# Mutating a minibinder against L-rhamnose mutarotase

The surface this binder covered on L-rhamnose mutarotase, an enzyme from Pseudomonadota, was a patchwork of short helices and loops, mixing hydrophobic side chains with charged and polar ones. The binder had 67 residues, with two helices and long loops.

Target sequence: MTHRHCFALDLIDQSQAVEAYEAWHRPGKTPAEVITFFRNQGVEDLQIFRAGNRLFMILDLCDEVSAEDFANAGNGAGVMKAWEDKMSAYQQPIVFGSVASQTPSQSWVVMSELFNFKGHL

Starting binder: NLFFGKKTAKDWIKIFIDNVLDFLKAAEDPDEDSPSPYAGASEEEAIEFIKFMYSLLQHKLKQVLLQ

The predicted pose of the binder on its target:
């Protein structure tokens, strides 16, 4: 069984940044040690989708691993720091309500589930 | 925050320097064991990458100053 977690983030709204970010996520271009880290942390699947400069990540974790457990493991791993530092060059925070209040965290925003079809009988 | 919180100006400068060095290494020595979308890049592509990295660094540094 897995639990699905969804996150949002922006890329810097420049075509070259979008292209570079996509290039790093093509098959065979993401470092193998990052892929191994995901596998070892109970990641069943991880997808990133793009519309314009907006990113959406879908993360399926096995039931034993919370999103917080995954984040804490990542924050303690040098391979993930190196990868996230590299990717952060192309990213920017999503701003809510106030332009100045949440820059420059560069962090994926947890999305709240609004509707779940399977929850209706 | 899912991963790694806010960064200082020094952090950004180091990140962008490391990105340029990684690019140059991949351009000069395209190695199947070192995955990079920039493997085998030309001198012209290197110049454009450096200009691109500089523009991104300016963006990050402006955001740091606005905090």

All structures and binding outcomes here came from computer predictions, and none was measured. Each design was made by mutating the best design so far, initially the starting binder, and was compared with it. Mutations were carried forward only where stated.

## Leu2 to Tyr

Leu2, in the binder's opening loop, lay against the target's Phe7, Ala71 and Trp108. With tyrosine there, the design ranked about the same. The ring kept Ala71 and reached Val110, apparently trading one hydrophobic contact surface for another.

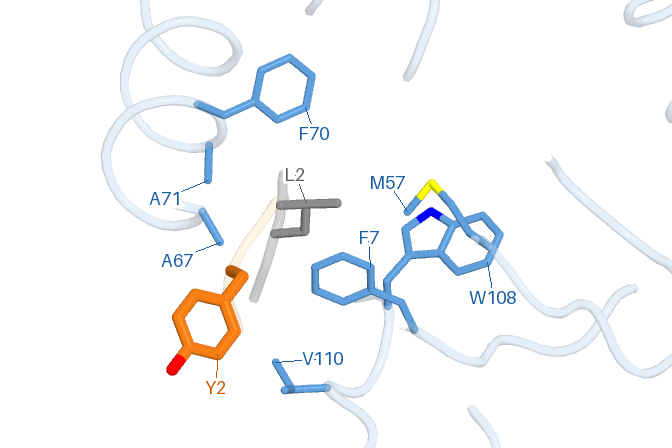
Leu2 to Tyr near the target's Phe7, Ala71, Trp108 and Val110, with the old side chain gray, the new one orange and target residues blue. Here and below, any dashes link polar atoms that lie close in one sampled model; the text goes by what most predictions agree on, which may be fewer bonds.

## Gly5 to Asp and Ile15 to Pro

Gly5 had no stable contact, while Ile15, in the first helix, rested on the target's Asp85. The double mutant was a poorer predicted binder. Asp5 grazed the target's Pro104, Pro15 met Ala89, and binder Lys7 lost its salt bridge to Asp85. Proline may have distorted the helix, though neither mutation was tested alone.

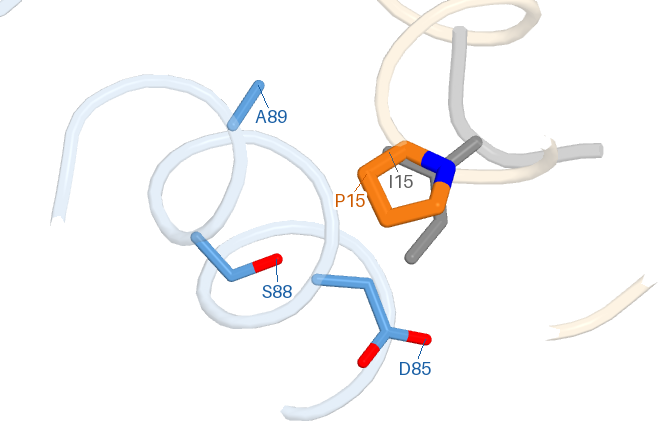
Ile15 to Pro beside the target's Asp85, Ser88 and Ala89.

## Lys60 to Leu

From the second helix, Lys60 hydrogen-bonded to the target's backbone at Ser88 and Gln91 and touched Ala89. Leucine was predicted to bind far worse, and the binder could no longer be placed reliably. Lysine's amino group probably anchored it to backbone carbonyls at the end of a target helix, which leucine cannot do.

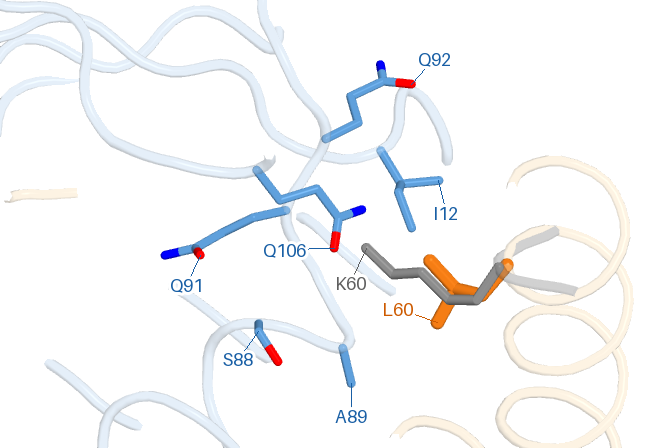
Lys60 to Leu near the target's Ser88, Ala89 and Gln91.

## Leu66 to Gln

Leu66, near the binder's C-terminus, had no lasting contact with the target. Glutamine left the prediction essentially unchanged. It made no steady contact either, suggesting a position outside the interface.

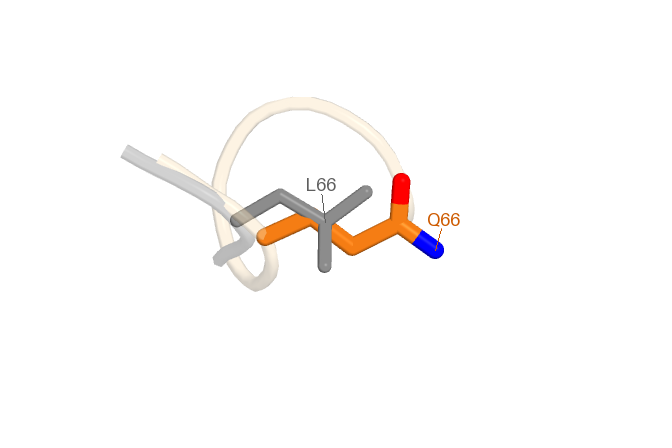
Leu66 to Gln, with no target residue close enough to show.

## Leu56 to Tyr

Leu56, in the second helix, nestled against the target's Ile12 and Tyr90. The tyrosine design came out far behind in the prediction. No dependable binding arrangement emerged, perhaps because the large, hydroxyl-tipped ring did not fit a hydrophobic space that suited leucine.

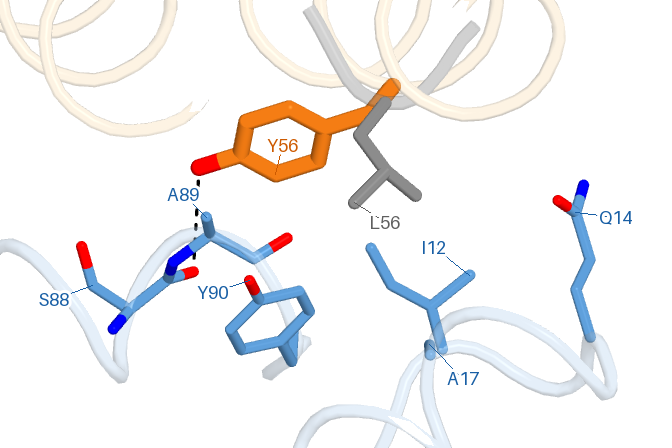
Leu56 to Tyr among the target's Ile12, Ala17 and Tyr90.

## Pro37 to Phe

Pro37, in the loop between the helices, sat on the target's Ala23 and Trp24. Phenylalanine ranked worse. It touched Ala20 and Ala23 but left Trp24, and binder Met53 came away from the target's Tyr90. Proline's compact, rigid ring may have seated the loop better.

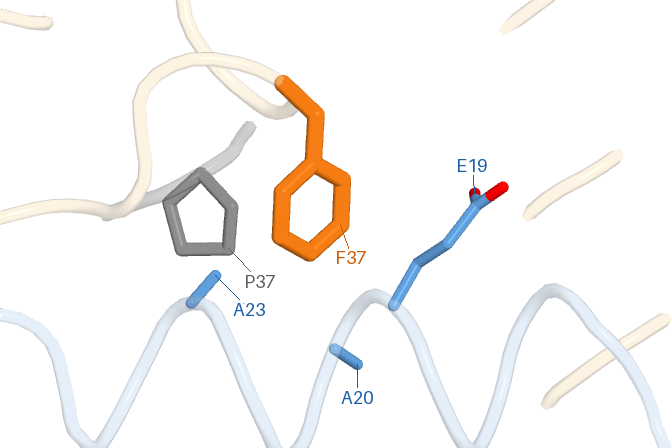
Pro37 to Phe near the target's Glu19, Ala20 and Ala23.

## Leu2 to Tyr and Pro30 to Gly

This design paired tyrosine at position 2, where leucine met the target's Phe7, Ala71 and Trp108, with glycine at Pro30, a loop residue with no steady contact. Predicted binding hardly moved. Tyr2 only brushed Ala71 and Asn75, while binder Phe3 picked up Trp108, possibly compensating. Gly30 stayed clear.

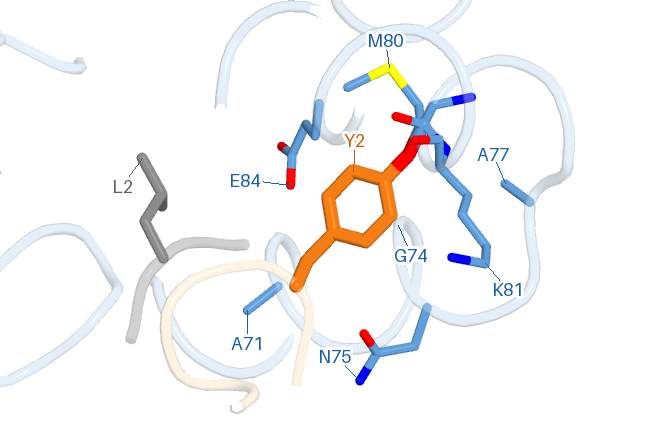
Leu2 to Tyr near the target's Ala71, Gly74 and Asn75.

## Pro37 to Arg and Glu48 to Arg

Arginines replaced Pro37, on the target's Ala23 and Trp24, and Glu48, a second-helix residue without a stable partner. Together they were predicted to destabilize the complex. Arg37 formed a salt bridge with the target's Glu19, but neither it nor binder Tyr38 held on to Trp24, and Arg48 found no partner. The bridge may not have repaid the lost packing.

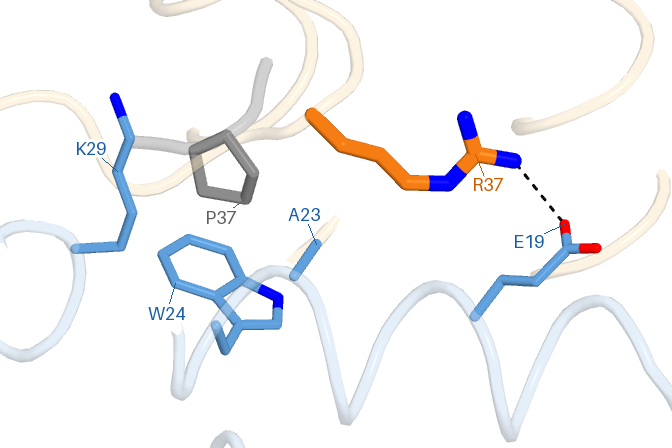
Pro37 to Arg near the target's Glu19, Ala23 and Trp24.

## Phe4 to Gln

Phe4, in the opening loop, touched the target's Asn75, Met80, Lys81 and Glu84, and its backbone hydrogen-bonded to Asn75. Glutamine ranked about level with it. Yet Gln4 merely skimmed the target's Ser107, so the old contacts evidently counted for little in the prediction.

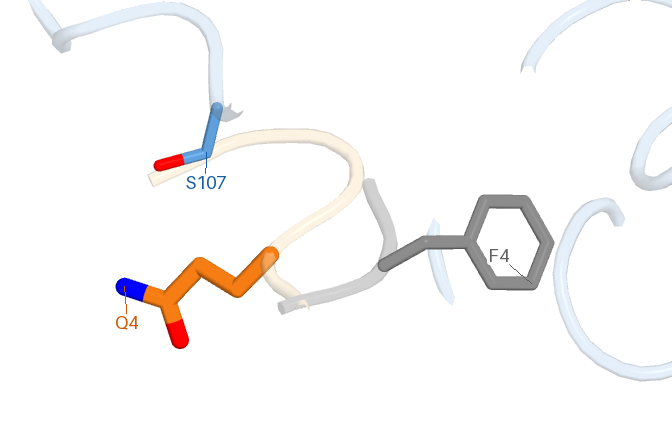
Phe4 to Gln beside the target's Ser107.

## Leu2 to Tyr and Phe52 to Gly

Here Leu2, against the target's Phe7, Ala71 and Trp108, became tyrosine, and Phe52, spread from the second helix across Gln16, Ala17, Ala20 and Tyr90, became glycine. The result was a better predicted binder, and both mutations were carried forward.

Tyr2 had no steady contact and Gly52 scarcely reached Gln16. Elsewhere, binder Ser55 gained a hydrogen bond to the target's Gln14, binder Asn19 gained one to Tyr90, and Pro37 reached Lys29. Since Tyr2 alone had made little difference, glycine was the likelier cause: removing the ring may have let the helix settle closer.

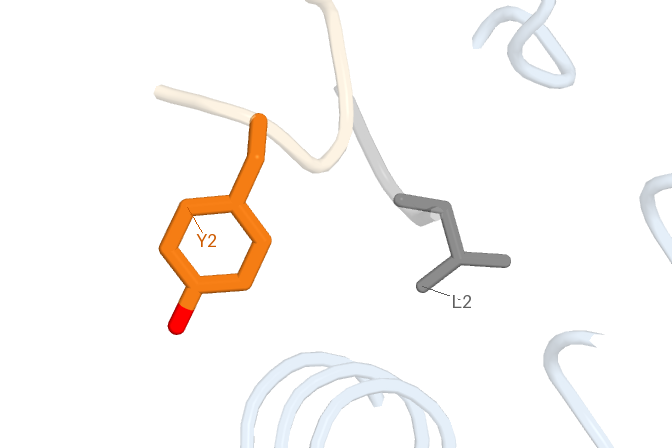
Leu2 to Tyr, with no target residue near enough to draw.

## Lys7 to Arg and Pro37 to Leu

Lys7, in the opening loop, formed a salt bridge with the target's Asp85, and Pro37 now touched Ala23, Trp24 and Lys29. This design ranked far worse. Arg7 kept the bridge, and Leu37 kept proline's partners and added Ala20, but binder Tyr38 lost Trp24, and binder Asn19 and Met53 lost Tyr90. A reshaped loop could have shifted the binder, although Arg7 may also have contributed.

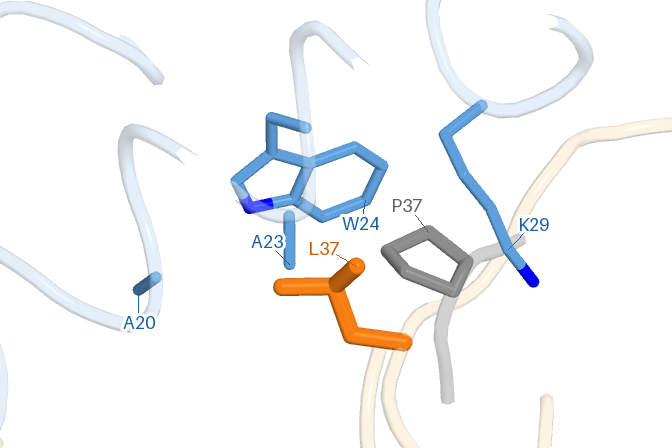
Pro37 to Leu against the target's Ala20, Ala23, Trp24 and Lys29.

## Glu48 to Asp and Leu56 to Gln

Glu48 just reached the target's Gln16, whereas Leu56 was surrounded by Ile12, Gln14, Gln16, Ala17 and Tyr90. The pair came out behind in the prediction. Asp48 had no stable contact, and Gln56 retained only Ile12, Ala17 and Tyr90. A polar amide among these largely hydrophobic neighbors was the more plausible cost.

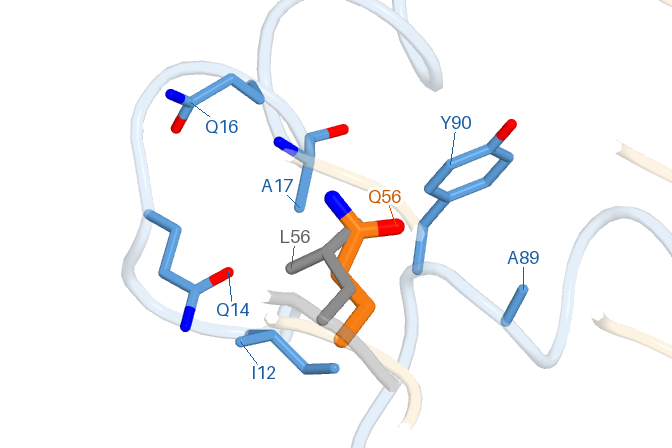
Leu56 to Gln among the target's Ile12, Ala17 and Tyr90.

## Met53 to Glu

Met53, in the second helix, leaned on the target's Gln16 and Tyr90. Glutamate was predicted to stabilize the complex and joined the best design so far. It preserved that packing and hydrogen-bonded to both residues, while binder Asn19 switched its hydrogen bond from Tyr90 to the target's Lys86. A carboxylate probably suited the amide and hydroxyl here better than methionine's sulfur.

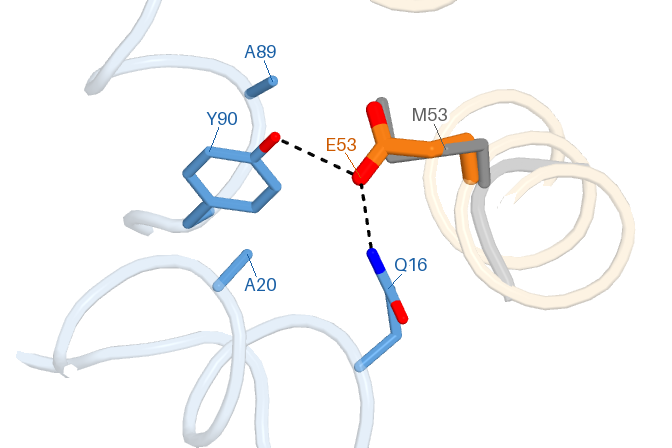
Met53 to Glu beside the target's Gln16 and Tyr90.

## Glu32 to Asp and Gly52 to Phe

Glu32, in the connecting loop, had no steady contact, and Gly52 only skirted the target's Gln16. With aspartate and phenylalanine in their places, the design was predicted to bind far worse. Asp32 stayed clear. Phe52 regained Gln16, Ala17, Ala20 and Tyr90, but binder Glu53 lost Gln16 and binder Ser55 lost its hydrogen bond to Gln14. The ring again seemed to obstruct its neighbors.

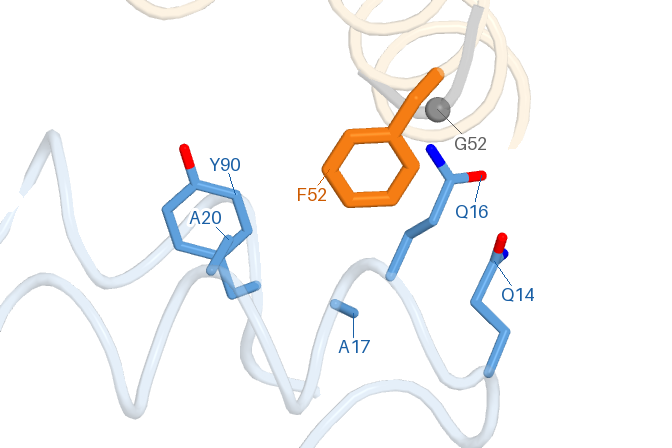
Gly52 to Phe near the target's Gln16, Ala17, Ala20 and Tyr90.

## Glu48 to Ala

Glu48 lay at the fringe of the target's Gln16. Alanine made no real difference to the ranking. It had no stable contact, suggesting that the earlier losses involving position 48 came mainly from the accompanying mutations.

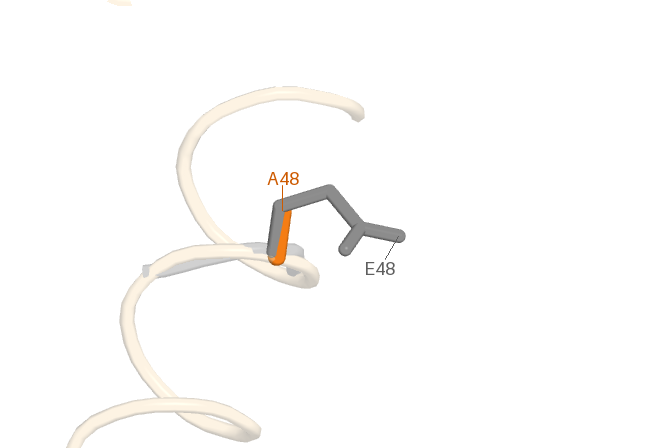
Glu48 to Ala, with no target residue within drawing range.

## Tyr2 to Phe

By now Tyr2 touched the target's Ala71 and Asn75, with a backbone hydrogen bond to Ser107. Phenylalanine was an equally good predicted binder, near enough. It settled on Phe7, Ala71 and Trp108, as leucine had, so this loop appeared to have comparable alternative resting places.

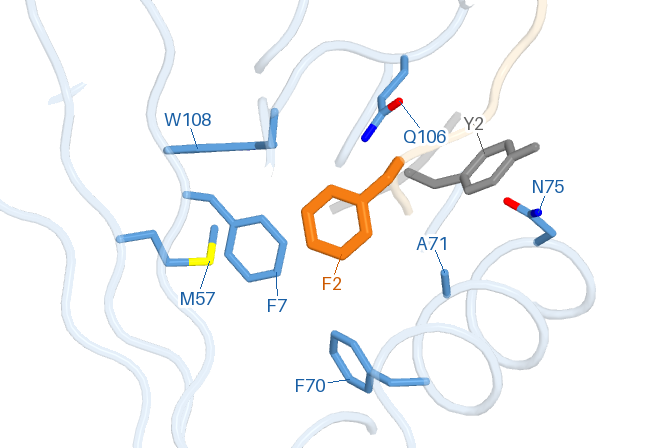
Tyr2 to Phe near the target's Phe7, Ala71, Asn75 and Trp108.

## Phe49 to Tyr

Phe49, in the second helix, rested against the target's Gln16. The tyrosine version came out roughly even in the prediction. Its ring kept that contact, and the added hydroxyl apparently found no partner.

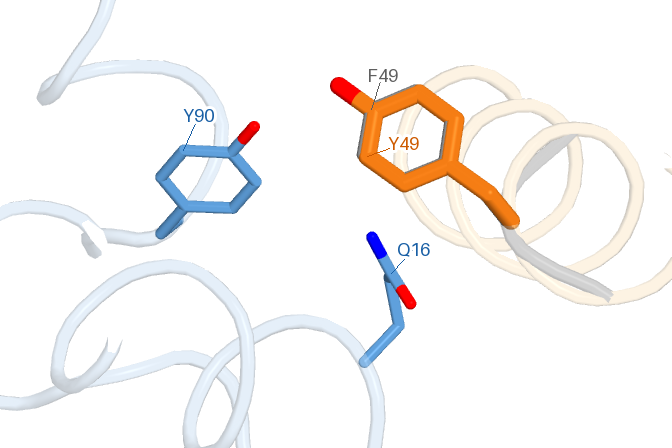
Phe49 to Tyr near the target's Gln16 and Tyr90.

## Asn1 to Thr and Pro37 to Trp

Asn1 lightly touched the target's Ala71 and Trp108, while Pro37 sat on Ala23, Trp24 and Lys29. The double mutant ranked worse. Thr1 had no steady contact, and Trp37 kept only Ala23. Although not tested alone, tryptophan fitted the pattern of larger residues faring poorly in proline's place.

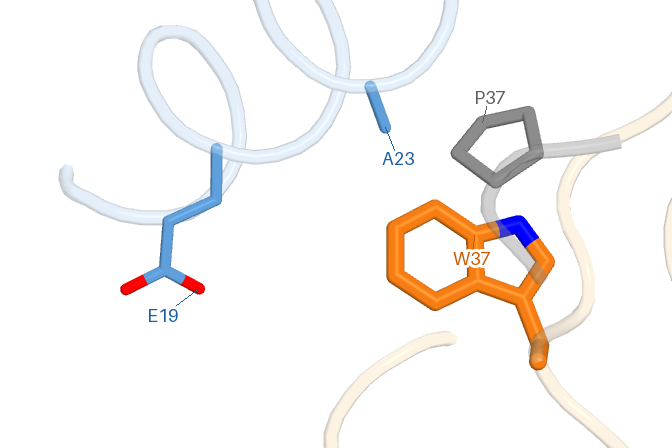
Pro37 to Trp beside the target's Glu19 and Ala23.

## Asp22 to Leu

Asp22, in the first helix, formed a salt bridge with the target's Lys86. Leucine made a poorer predicted binder. It touched the target's Trp24, but the bridge vanished, along with binder Asn19's hydrogen bond to Lys86. The new hydrophobic contact probably could not replace those polar ones.

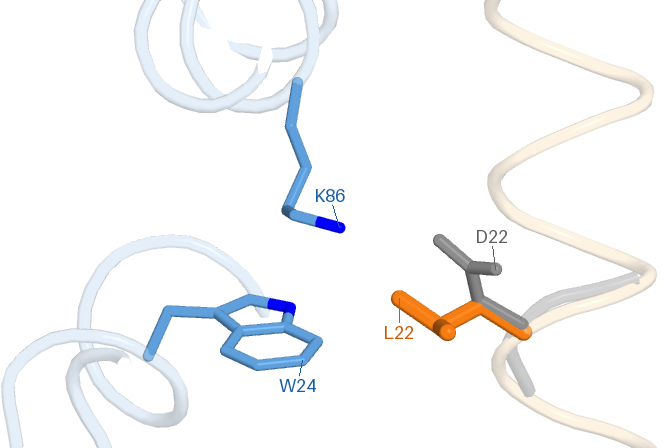
Asp22 to Leu near the target's Trp24 and Lys86.

## The final design

The best design overall carried Leu2 to Tyr, Phe52 to Gly and Met53 to Glu. It ranked far better than the starting binder, with a confidently predicted interface.

Final binder: NYFFGKKTAKDWIKIFIDNVLDFLKAAEDPDEDSPSPYAGASEEEAIEFIKGEYSLLQHKLKQVLLQ

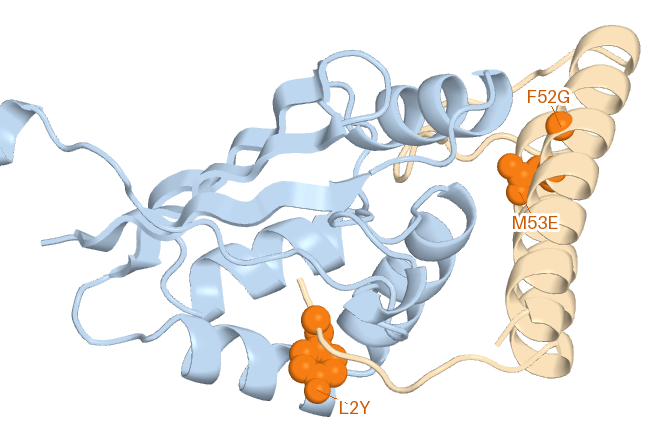
The final complex, with the target pale blue, the binder pale orange and side chains that differ from the start as orange spheres.

## What this target wants from a binder

The predictions favored an interface centered on the binder's second helix. Lys60 supplied hydrogen bonds to the target's backbone at Ser88 and Gln91, Leu56 offered a medium-sized hydrophobic group to Ile12 and Tyr90, and Glu53 accepted hydrogen bonds from Gln16 and Tyr90. Glycine was favored over phenylalanine at 52, apparently leaving room for Glu53 and Ser55 to reach their partners.

Around that core, the models preferred an acidic residue at binder position 22, facing the target's Lys86, and proline at 37, against Ala23, Trp24 and Lys29. Binder Lys7 paired with the target's Asp85, though its contribution was never isolated. Binder positions 2, 4, 30, 48, 49 and 66 each tolerated at least one substitution.

The predictions argued against bulk at 52, tyrosine or probably glutamine at 56, leucine at 22 or 60, larger residues at 37 and, more tentatively, proline within the first helix. In the models, extra contacts for one side chain were of little use when its neighbors lost theirs.